User: The target is a DNA transposition protein from Acetobacteraceae: MTHASFDERLIRGNSFEHRLSRAISVSLDECSFSRAEVAERMGDVMGIRISENVLNAYASPARERHQISVPRFDALMNVTGDRRLLEFLCMSRGLAVIDRRYLPVVELAYLDAHQHDVARRKRALQRSMMLGR

The starting design is a 94-residue minibinder: KKYIDLLDFADDDEDKEIYNQILDLIMEMPVDVDVVEEDGEVTITVFRLEADSSSGAEGAEILETITVPAADLDAATKRSILERILSVLREAAQ

This is the structural model for those sequences.
């Protein structure tokens, strides 16, 4: 699989904050580490202490006051390895996350499309020249 | 032995505000709260962590321990426990 995303039915919410909290909850529920261990490892990555109570608050869809910071969200992605968390940020922007190994394949497809567009334009001009004389 | 999320003690908006203030202090200070149910008893432990301590109770100073039968945890009791936790943490912050 070159990319992954959350099942949108599992992360529905009225606001970005609610949807993000649900995405974090789903990621933590599927993680092989317990929430206590995730919080500990996040703290190790950041050089600070992160309470499991605080991590639970980030994962609560009813929480508006304690939103996860970008550095803590980065630590969460690092500890869980769940690329769907990064994909979550990309979805509304028409972007996706893929493994860097496939970048050359994407670039070749772009070049092929451009080459075909140039060829199409050339044929149109050639036809115009023949009809106009 | 069953670990309980502290948010489970907050039923209405007033309870949630107390819970939010507890979280504010946990984020600002080396303190934490554990809630454990075992054998029909719920034990709440409020503790301070030492600067170099790992997670958990090892290397922790116990600030308060509250034990209540699980059957007695009605909304009023949960609210009272949240208020006590907040009071203990505020004294620790002085």
């Amino acid at each position: 699989m070159t990319h992954a995303s959350f099942d949108e039915r599992l992360i529905r919410g009225n606001s970005f904050e609610h949807r993000l909290s649900r995405a974090i909850s789903v990621s933590l529920d599927e993680c092989s580490f317990s929430r206590a261990e995730v919080a500990e490892r996040m703290g190790d990555v950041m050089g600070i202490r992160i309470s499991e109570n605080v991590l639970n608050a980030y994962a609560s869809p009813a929480r508006e006051r304690h939103q996860i910071s970008v550095p803590r969200f980065d630590a969460l992605m690092n500890v869980t390895g769940d690329r769907r968390l990064l994909e979550f940020l990309c979805m509304s922007r028409g972007l996706a996350v893929i493994d860097r190994r496939y970048l050359p394949v994407v670039e070749l497809a772009y070049l092929d499309a451009h080459q075909h567009d140039v060829a199409r334009r050339k044929r149109a001009l050639q036809r115009s020249m023949m009809l106009g004389r | 032995k069953k670990y309980i999320d502290l948010l489970d003690f907050a039923d209405d908006d007033e309870d949630k505000e107390i819970y939010n203030q507890i979280l504010d202090l946990i984020m600002e200070m080396p303190v934490d709260v554990d809630v454990v149910e075992e054998d029909g008893e719920v034990t709440i432990t409020v503790f301070r962590l030492e600067a170099d301590s790992s997670s958990g109770a090892e290397g922790a100073e116990i600030l308060e321990t509250i034990t209540v039968p699980a059957a007695d945890l009605d909304a009023a009791t949960k609210r009272s426990i949240l208020e006590r936790i907040l009071s203990v943490l505020r004294e620790a912050a002085q």

How does it sit on the target?

Model: It uses mainly its first helix and first strand. On the helix, Glu17 and Asp24 form salt bridges with target Arg65, and Asp24 also hydrogen-bonds to target His66. Binder Tyr19 and Asn20 meet target Arg63, while Leu23 and Met27 cover a patch formed by target Asn53, Val54 and His66.

On the strand, Asp32 forms a salt bridge with target Arg49 and hydrogen-bonds to target Ser51 and Asn53. The structures and binding effects here are all model predictions, so experiments might show something different.

User: With that design as the baseline, what does Glu17Asp/Asp32Gln do to the binder?

Model: It is predicted to diminish binding sharply. The variant has no reliable placement on the target, so its contacts are unknown. Aspartate shortens the reach toward target Arg65, and glutamine removes the charge facing target Arg49. This step cannot separate the two effects.

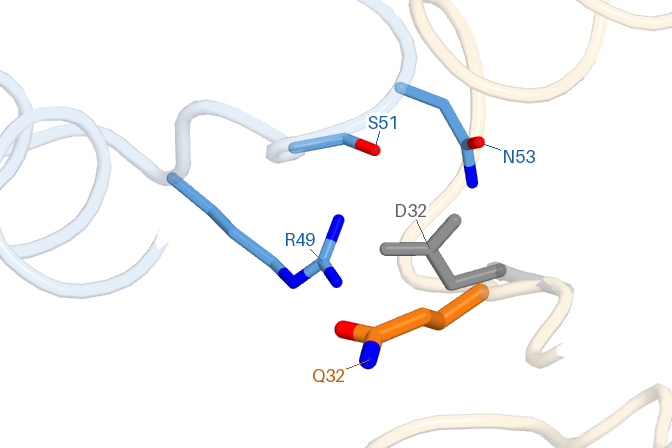
Asp32Gln is overlaid on the earlier pose, with the old side chain gray, the new one orange, and target Arg49, Ser51 and Asn53 blue. Dashes in these pictures mark polar contacts in a single prediction; the text counts only contacts that most of the models share.

User: What about Asp24Ser/Asp32Asn?

Model: Predicted binding is greatly reduced, and no dependable complex emerges. Both new side chains can hydrogen-bond, but neither is charged. Losing the salt bridges to target Arg65 and Arg49 together is a likely cause.

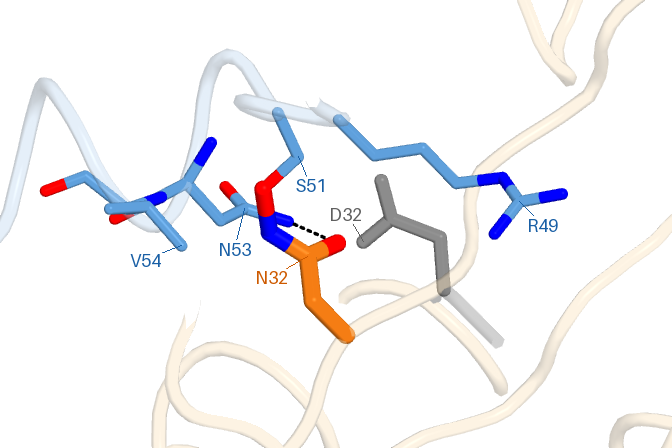
Asp32Asn is shown with target Arg49, Ser51, Asn53 and Val54.

User: How does Tyr3Pro/Asp52Gly fare?

Model: It is a better predicted binder and becomes the baseline. Neither original loop residue holds a steady contact. Now Pro3 grazes target Glu52, Gly52 still has no regular partner, and binder Ile26 comes to rest against target Asn53. Proline restricts a backbone and glycine frees it, so the loops may settle differently, but neither mutation can be credited alone.

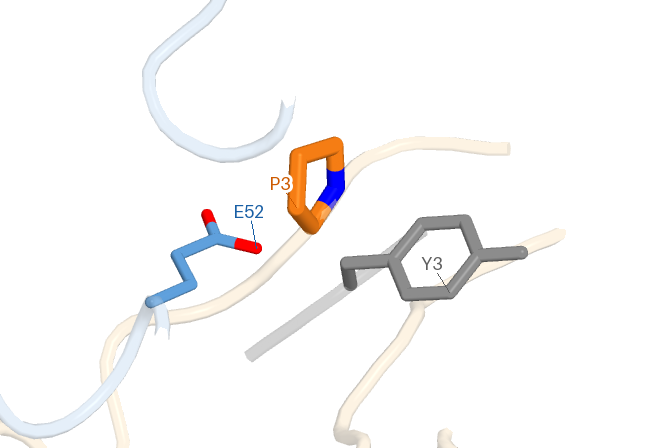
Tyr3Pro is shown with target Glu52.

User: And Gln21Glu/Val33Glu?

Model: This pair is a far poorer predicted binder, with no clear docking position. In the baseline, Gln21 on the helix only brushes target Arg65, while the backbone of Val33 hydrogen-bonds to target Asn53. Valine favors strands more than glutamate does, so the swap may unsettle that strand, though Gln21Glu could contribute.

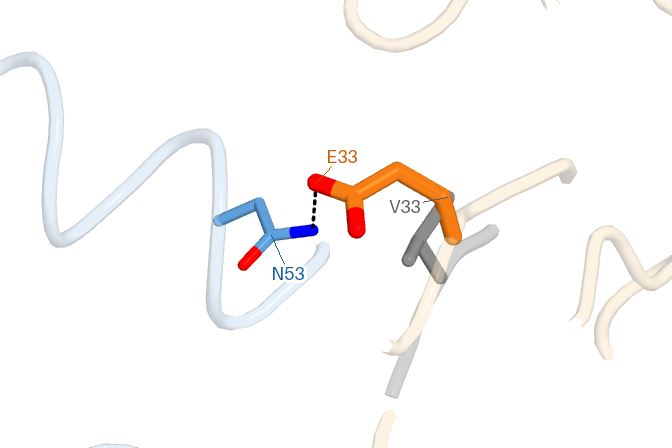
Val33Glu appears with target Asn53.

User: What happens with Glu17Asp alone?

Model: Predicted binding is essentially unchanged, and the baseline keeps Glu17. The shorter acid still forms the salt bridge with target Arg65. That points to Asp32Gln as the likelier source of the loss in the first step.

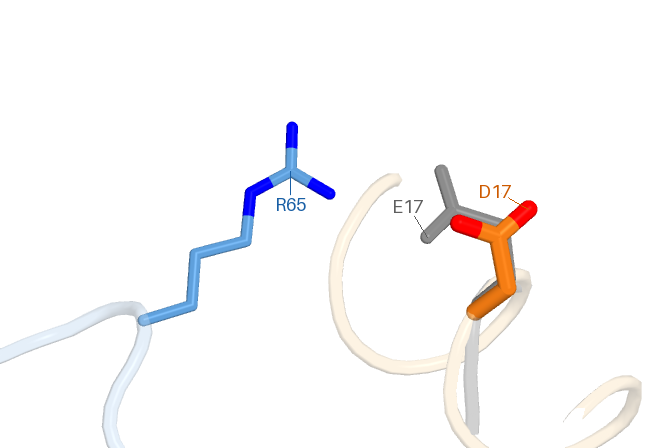
Glu17Asp is drawn with target Arg65.

User: What does Leu23Phe/Ile26Glu do?

Model: It is predicted to diminish binding severely, leaving the bound arrangement uncertain. Binder Leu23 lies against target Asn53 and His66, and Ile26, about a helical turn away, against the same asparagine. A bulkier ring could crowd this patch, and a charge would be costly to bury there. Either could explain the result.

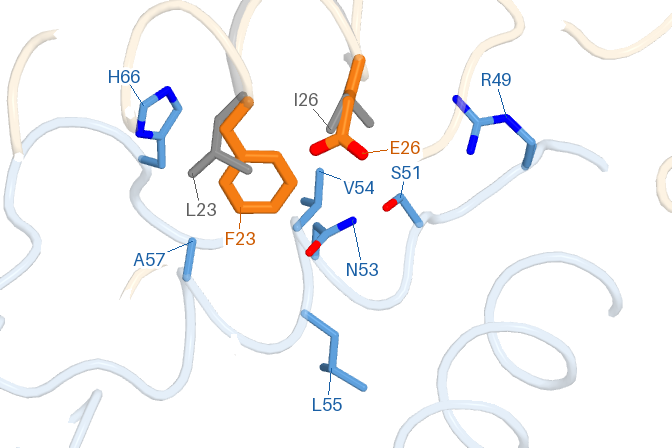
Leu23Phe/Ile26Glu is overlaid on the earlier pose, with target residues including Asn53, Val54 and His66.

User: How about Glu17Trp/Asn20Asp?

Model: Predicted binding is improved, and both mutations join the baseline. Trp17 gives up the salt bridge to target Arg65 and finds no lasting contact. Asp20 keeps the asparagine's packing against target Arg65 and His66 and adds a salt bridge to target Arg63. Binder Leu23 also reaches target Val54. An acid of the same size plausibly suits this arginine-rich loop, although its effect is not isolated.

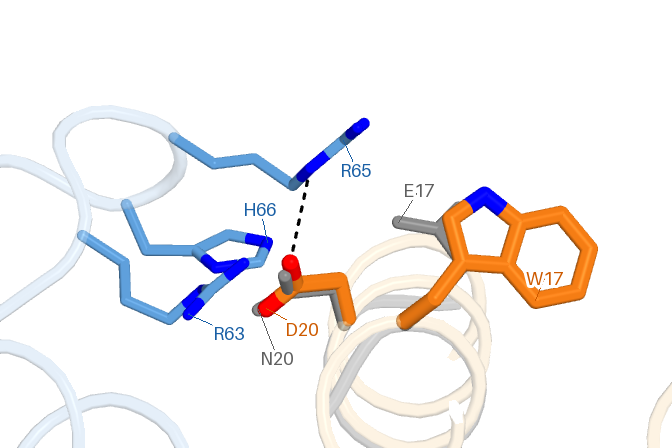
Glu17Trp/Asn20Asp is shown with target Arg63, Arg65 and His66.

User: What comes of Met29Leu/Asp32Asn?

Model: The result is a much poorer predicted binder that cannot be placed with confidence. Loop residue Met29 hydrogen-bonds to target Arg49 through its backbone, which leucine could in principle also do. Suspicion therefore falls more on Asp32Asn, which keeps the shape but removes the charge paired with that arginine.

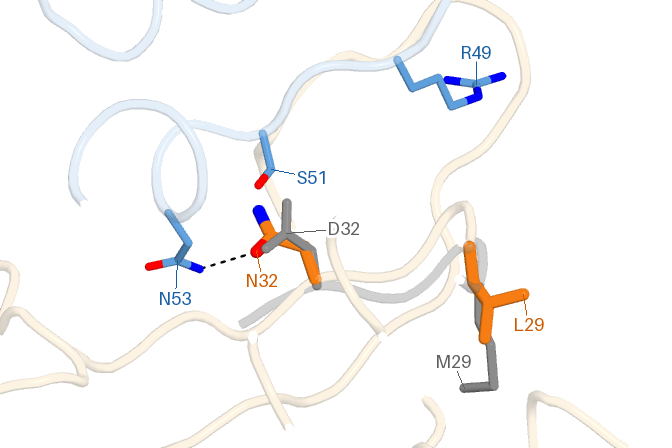
Met29Leu/Asp32Asn appears with target Arg49, Ser51 and Asn53.

User: And Asp5Asn/Pro30Trp?

Model: Predicted binding stays about level, so neither loop mutation is kept. Asn5 sits against target Asn56 as the aspartate does. Trp30 leans on target Arg49, which proline only skims, and Asp32 gains packing there too. However, the backbones of binder Ile26, Met29 and Val31 lose their hydrogen bonds to that arginine, so gains and losses may cancel.

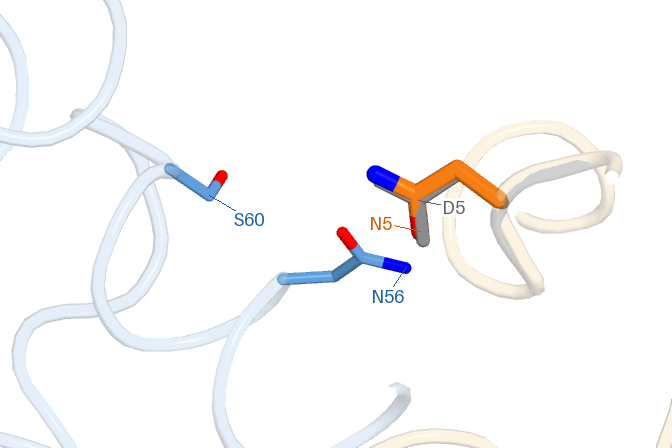
Asp5Asn is drawn with target Asn56 and Ser60.

User: What is the effect of Lys16Thr/Asp32His?

Model: Predicted binding is strongly reduced, with no trustworthy model of the complex. Baseline Lys16 rests against target Arg63, and threonine is shorter and less suited to a helix. Histidine puts a larger, mostly neutral ring where Asp32 links target Arg49, Ser51 and Asn53. The loss fits the other Asp32 replacements, though both mutations may matter.

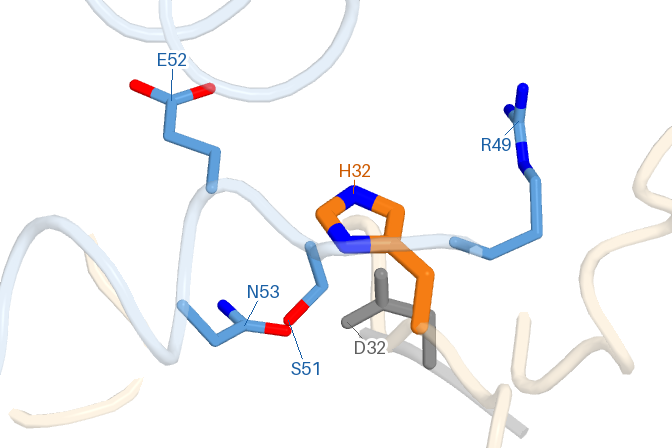
Asp32His is shown with target Arg49, Ser51, Glu52 and Asn53.

User: How does Leu6Ala/Asp24Leu compare?

Model: It is a far poorer predicted binder. Leu24 touches target His66 but loses the aspartate's hydrogen bond to it and the salt bridge to target Arg65. Ala6 loses a faint loop contact with target Asn53. Binder Pro3 and Ile4 pick up contacts, while Asp20, Leu23 and Ile26 give some up. The missing acid seems the likeliest cause, but this step does not isolate it.

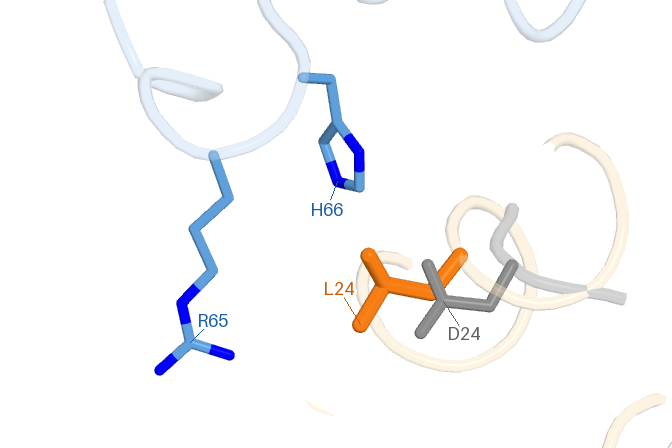
Asp24Leu appears with target Arg65 and His66.

User: What about Ile26His?

Model: This single mutation is predicted to diminish binding greatly, and no convincing bound structure remains. Ile26 lays its side chain on target Asn53 and hydrogen-bonds to target Arg49 through its backbone. A flat, polar ring probably fits that space less well than a branched, nonpolar side chain.

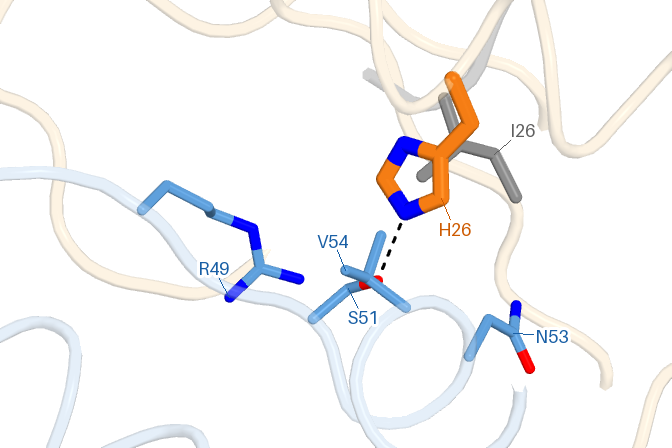
Ile26His is drawn with target Arg49, Ser51, Asn53 and Val54.

User: And Ser54Gln in the binder?

Model: Predicted binding is effectively unchanged, so serine stays. A glancing contact with target Arg49 gives way to an equally light one with target Asp44, suggesting that this loop position is peripheral.

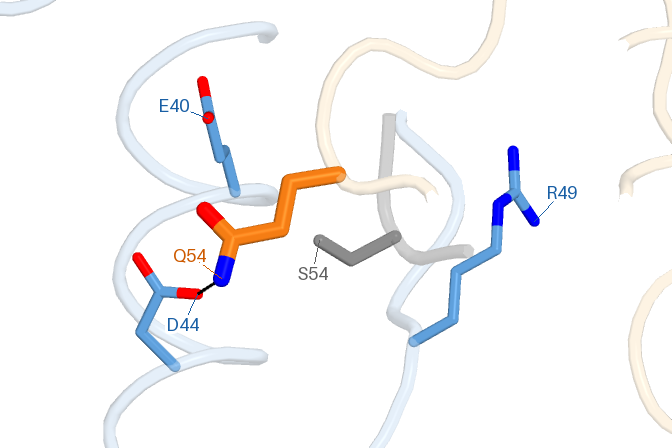
Ser54Gln is shown with target Glu40, Asp44 and Arg49.

User: What does Leu7Phe do?

Model: It is predicted to boost binding and is carried into the baseline. Leucine in this loop hardly reaches target Ser60, whereas phenylalanine lies against target Ala62 and Arg63. That arginine also gains a salt bridge from binder Asp5 and a hydrogen bond from Tyr19, while losing its bridge to Asp20. The backbone bonds from binder Ile26 and Met29 to target Arg49 go too. The broader ring and rearranged contacts apparently outweigh those losses.

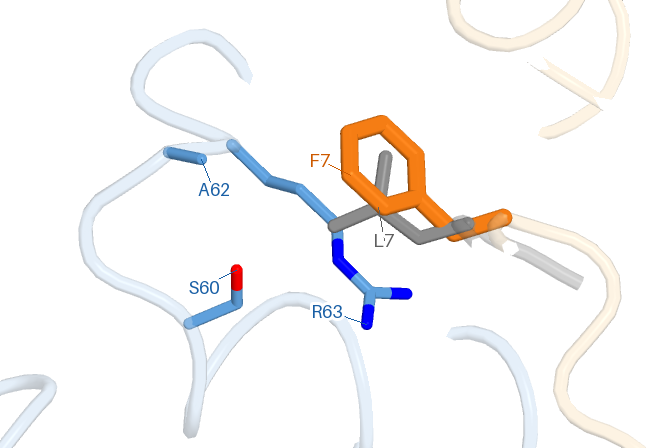
Leu7Phe appears with target Ser60, Ala62 and Arg63.

User: How does Phe7Tyr fare?

Model: It makes little difference to predicted binding, and Phe7 remains. Tyrosine covers target Ala62 and Arg63 just as phenylalanine does, which suggests that the ring is what counts and the hydroxyl adds little.

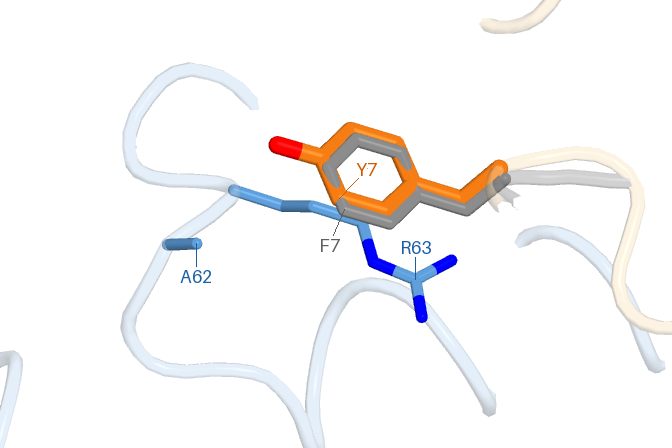
Phe7Tyr is drawn with target Ala62 and Arg63.

User: What happens with Asp24His/Ile26Trp?

Model: Predicted binding is heavily reduced, and the binder's position becomes uncertain. His24 lacks the acid that engages target Arg65 and His66, and Trp26 is much bulkier than the isoleucine against target Asn53. Earlier losses involve both positions, so either mutation could be responsible.

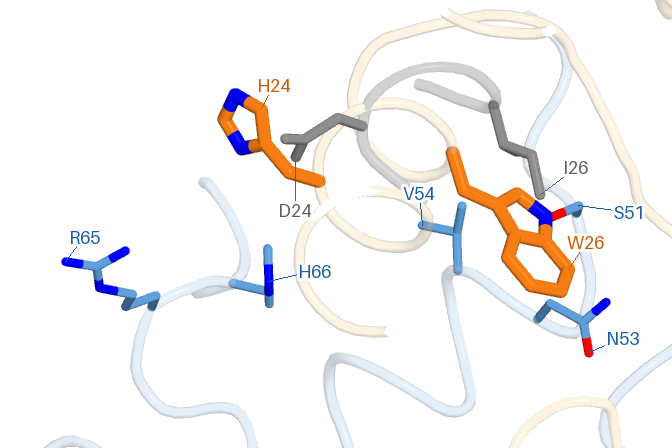
Asp24His/Ile26Trp is shown with target Ser51, Asn53, Val54, Arg65 and His66.

User: And Asp32Phe?

Model: It gives a much poorer predicted binder, without a credible docked structure. Phenylalanine's side chain can supply neither the salt bridge to target Arg49 nor the hydrogen bonds to target Ser51 and Asn53. Here the loss belongs to position 32 alone. Every replacement tried there removes the negative charge, making that a plausible common cause.

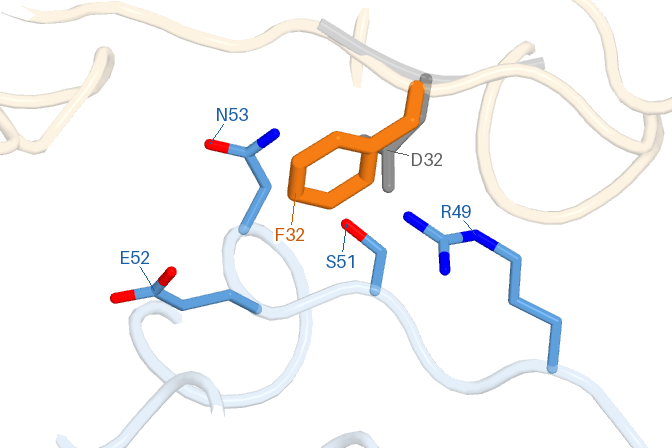
Asp32Phe is overlaid on the earlier pose, with target Arg49, Ser51, Glu52 and Asn53.

User: What about Val33Asn/Leu49Arg?

Model: The pair is predicted to diminish binding sharply. Asn33 keeps the backbone hydrogen bond to target Asn53. The binder's new loop arginine touches target Arg49, as leucine does, but brings two positive charges close together. Binder Asp5 also loses contact with target Asn56. Repulsion is a reasonable explanation, although losing valine may also weaken the strand.

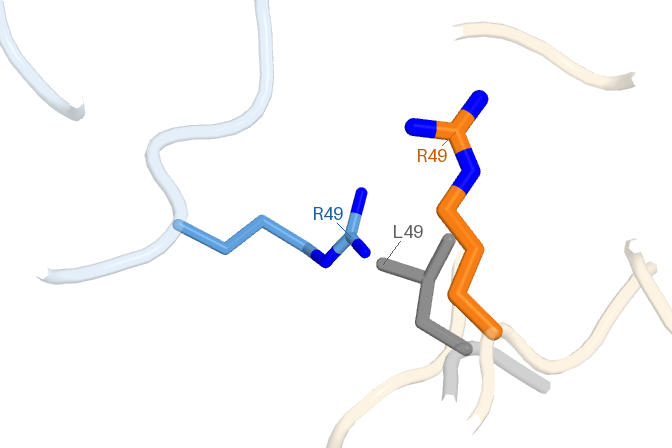
Binder mutation Leu49Arg appears with target Arg49.

User: Which design ranks highest overall?

Model: The one carrying Tyr3Pro/Leu7Phe/Glu17Trp/Asn20Asp/Asp52Gly. It is a far better predicted binder than the start, and its interface is modelled with confidence.

Its sequence is: KKPIDLFDFADDDEDKWIYDQILDLIMEMPVDVDVVEEDGEVTITVFRLEAGSSSGAEGAEILETITVPAADLDAATKRSILERILSVLREAAQ

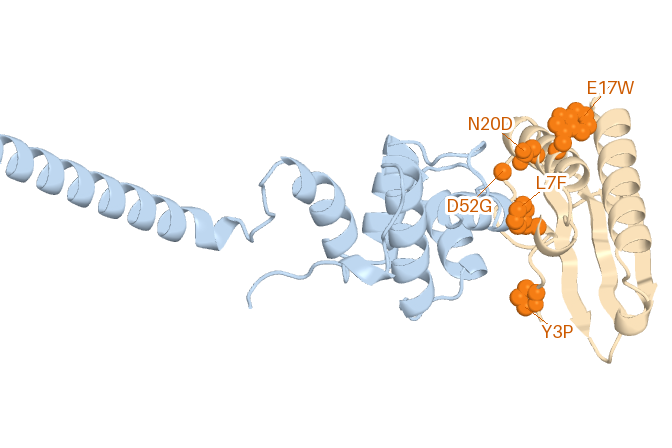
The whole final complex shows the target in pale blue, the binder in pale orange, and side chains that differ from the start as orange spheres.

User: What does this target want from a binder?

Model: The predictions favor acids facing its arginines, with nonpolar packing between them. The clearest case is binder Asp32, which joins target Arg49, Ser51 and Asn53. Binder Asp24 appears to do similar work at target Arg65 and His66, though it is only ever changed alongside another residue. Between these anchors, binder Leu23, Ile26 and Met27 cover target Asn53 and Val54, with the most direct evidence for isoleucine at 26.

At target Ala62 and Arg63, the predictions favor an aromatic ring at binder position 7, supported by Asp5 and Tyr19. Binder Pro3 with Gly52, and Trp17 with Asp20, are favored as pairs.

They argue against removing either anchoring acid or putting polar or bulky side chains at binder position 26. More tentatively, they disfavor replacing binder Val33 with a polar residue or placing a positive charge beside target Arg49.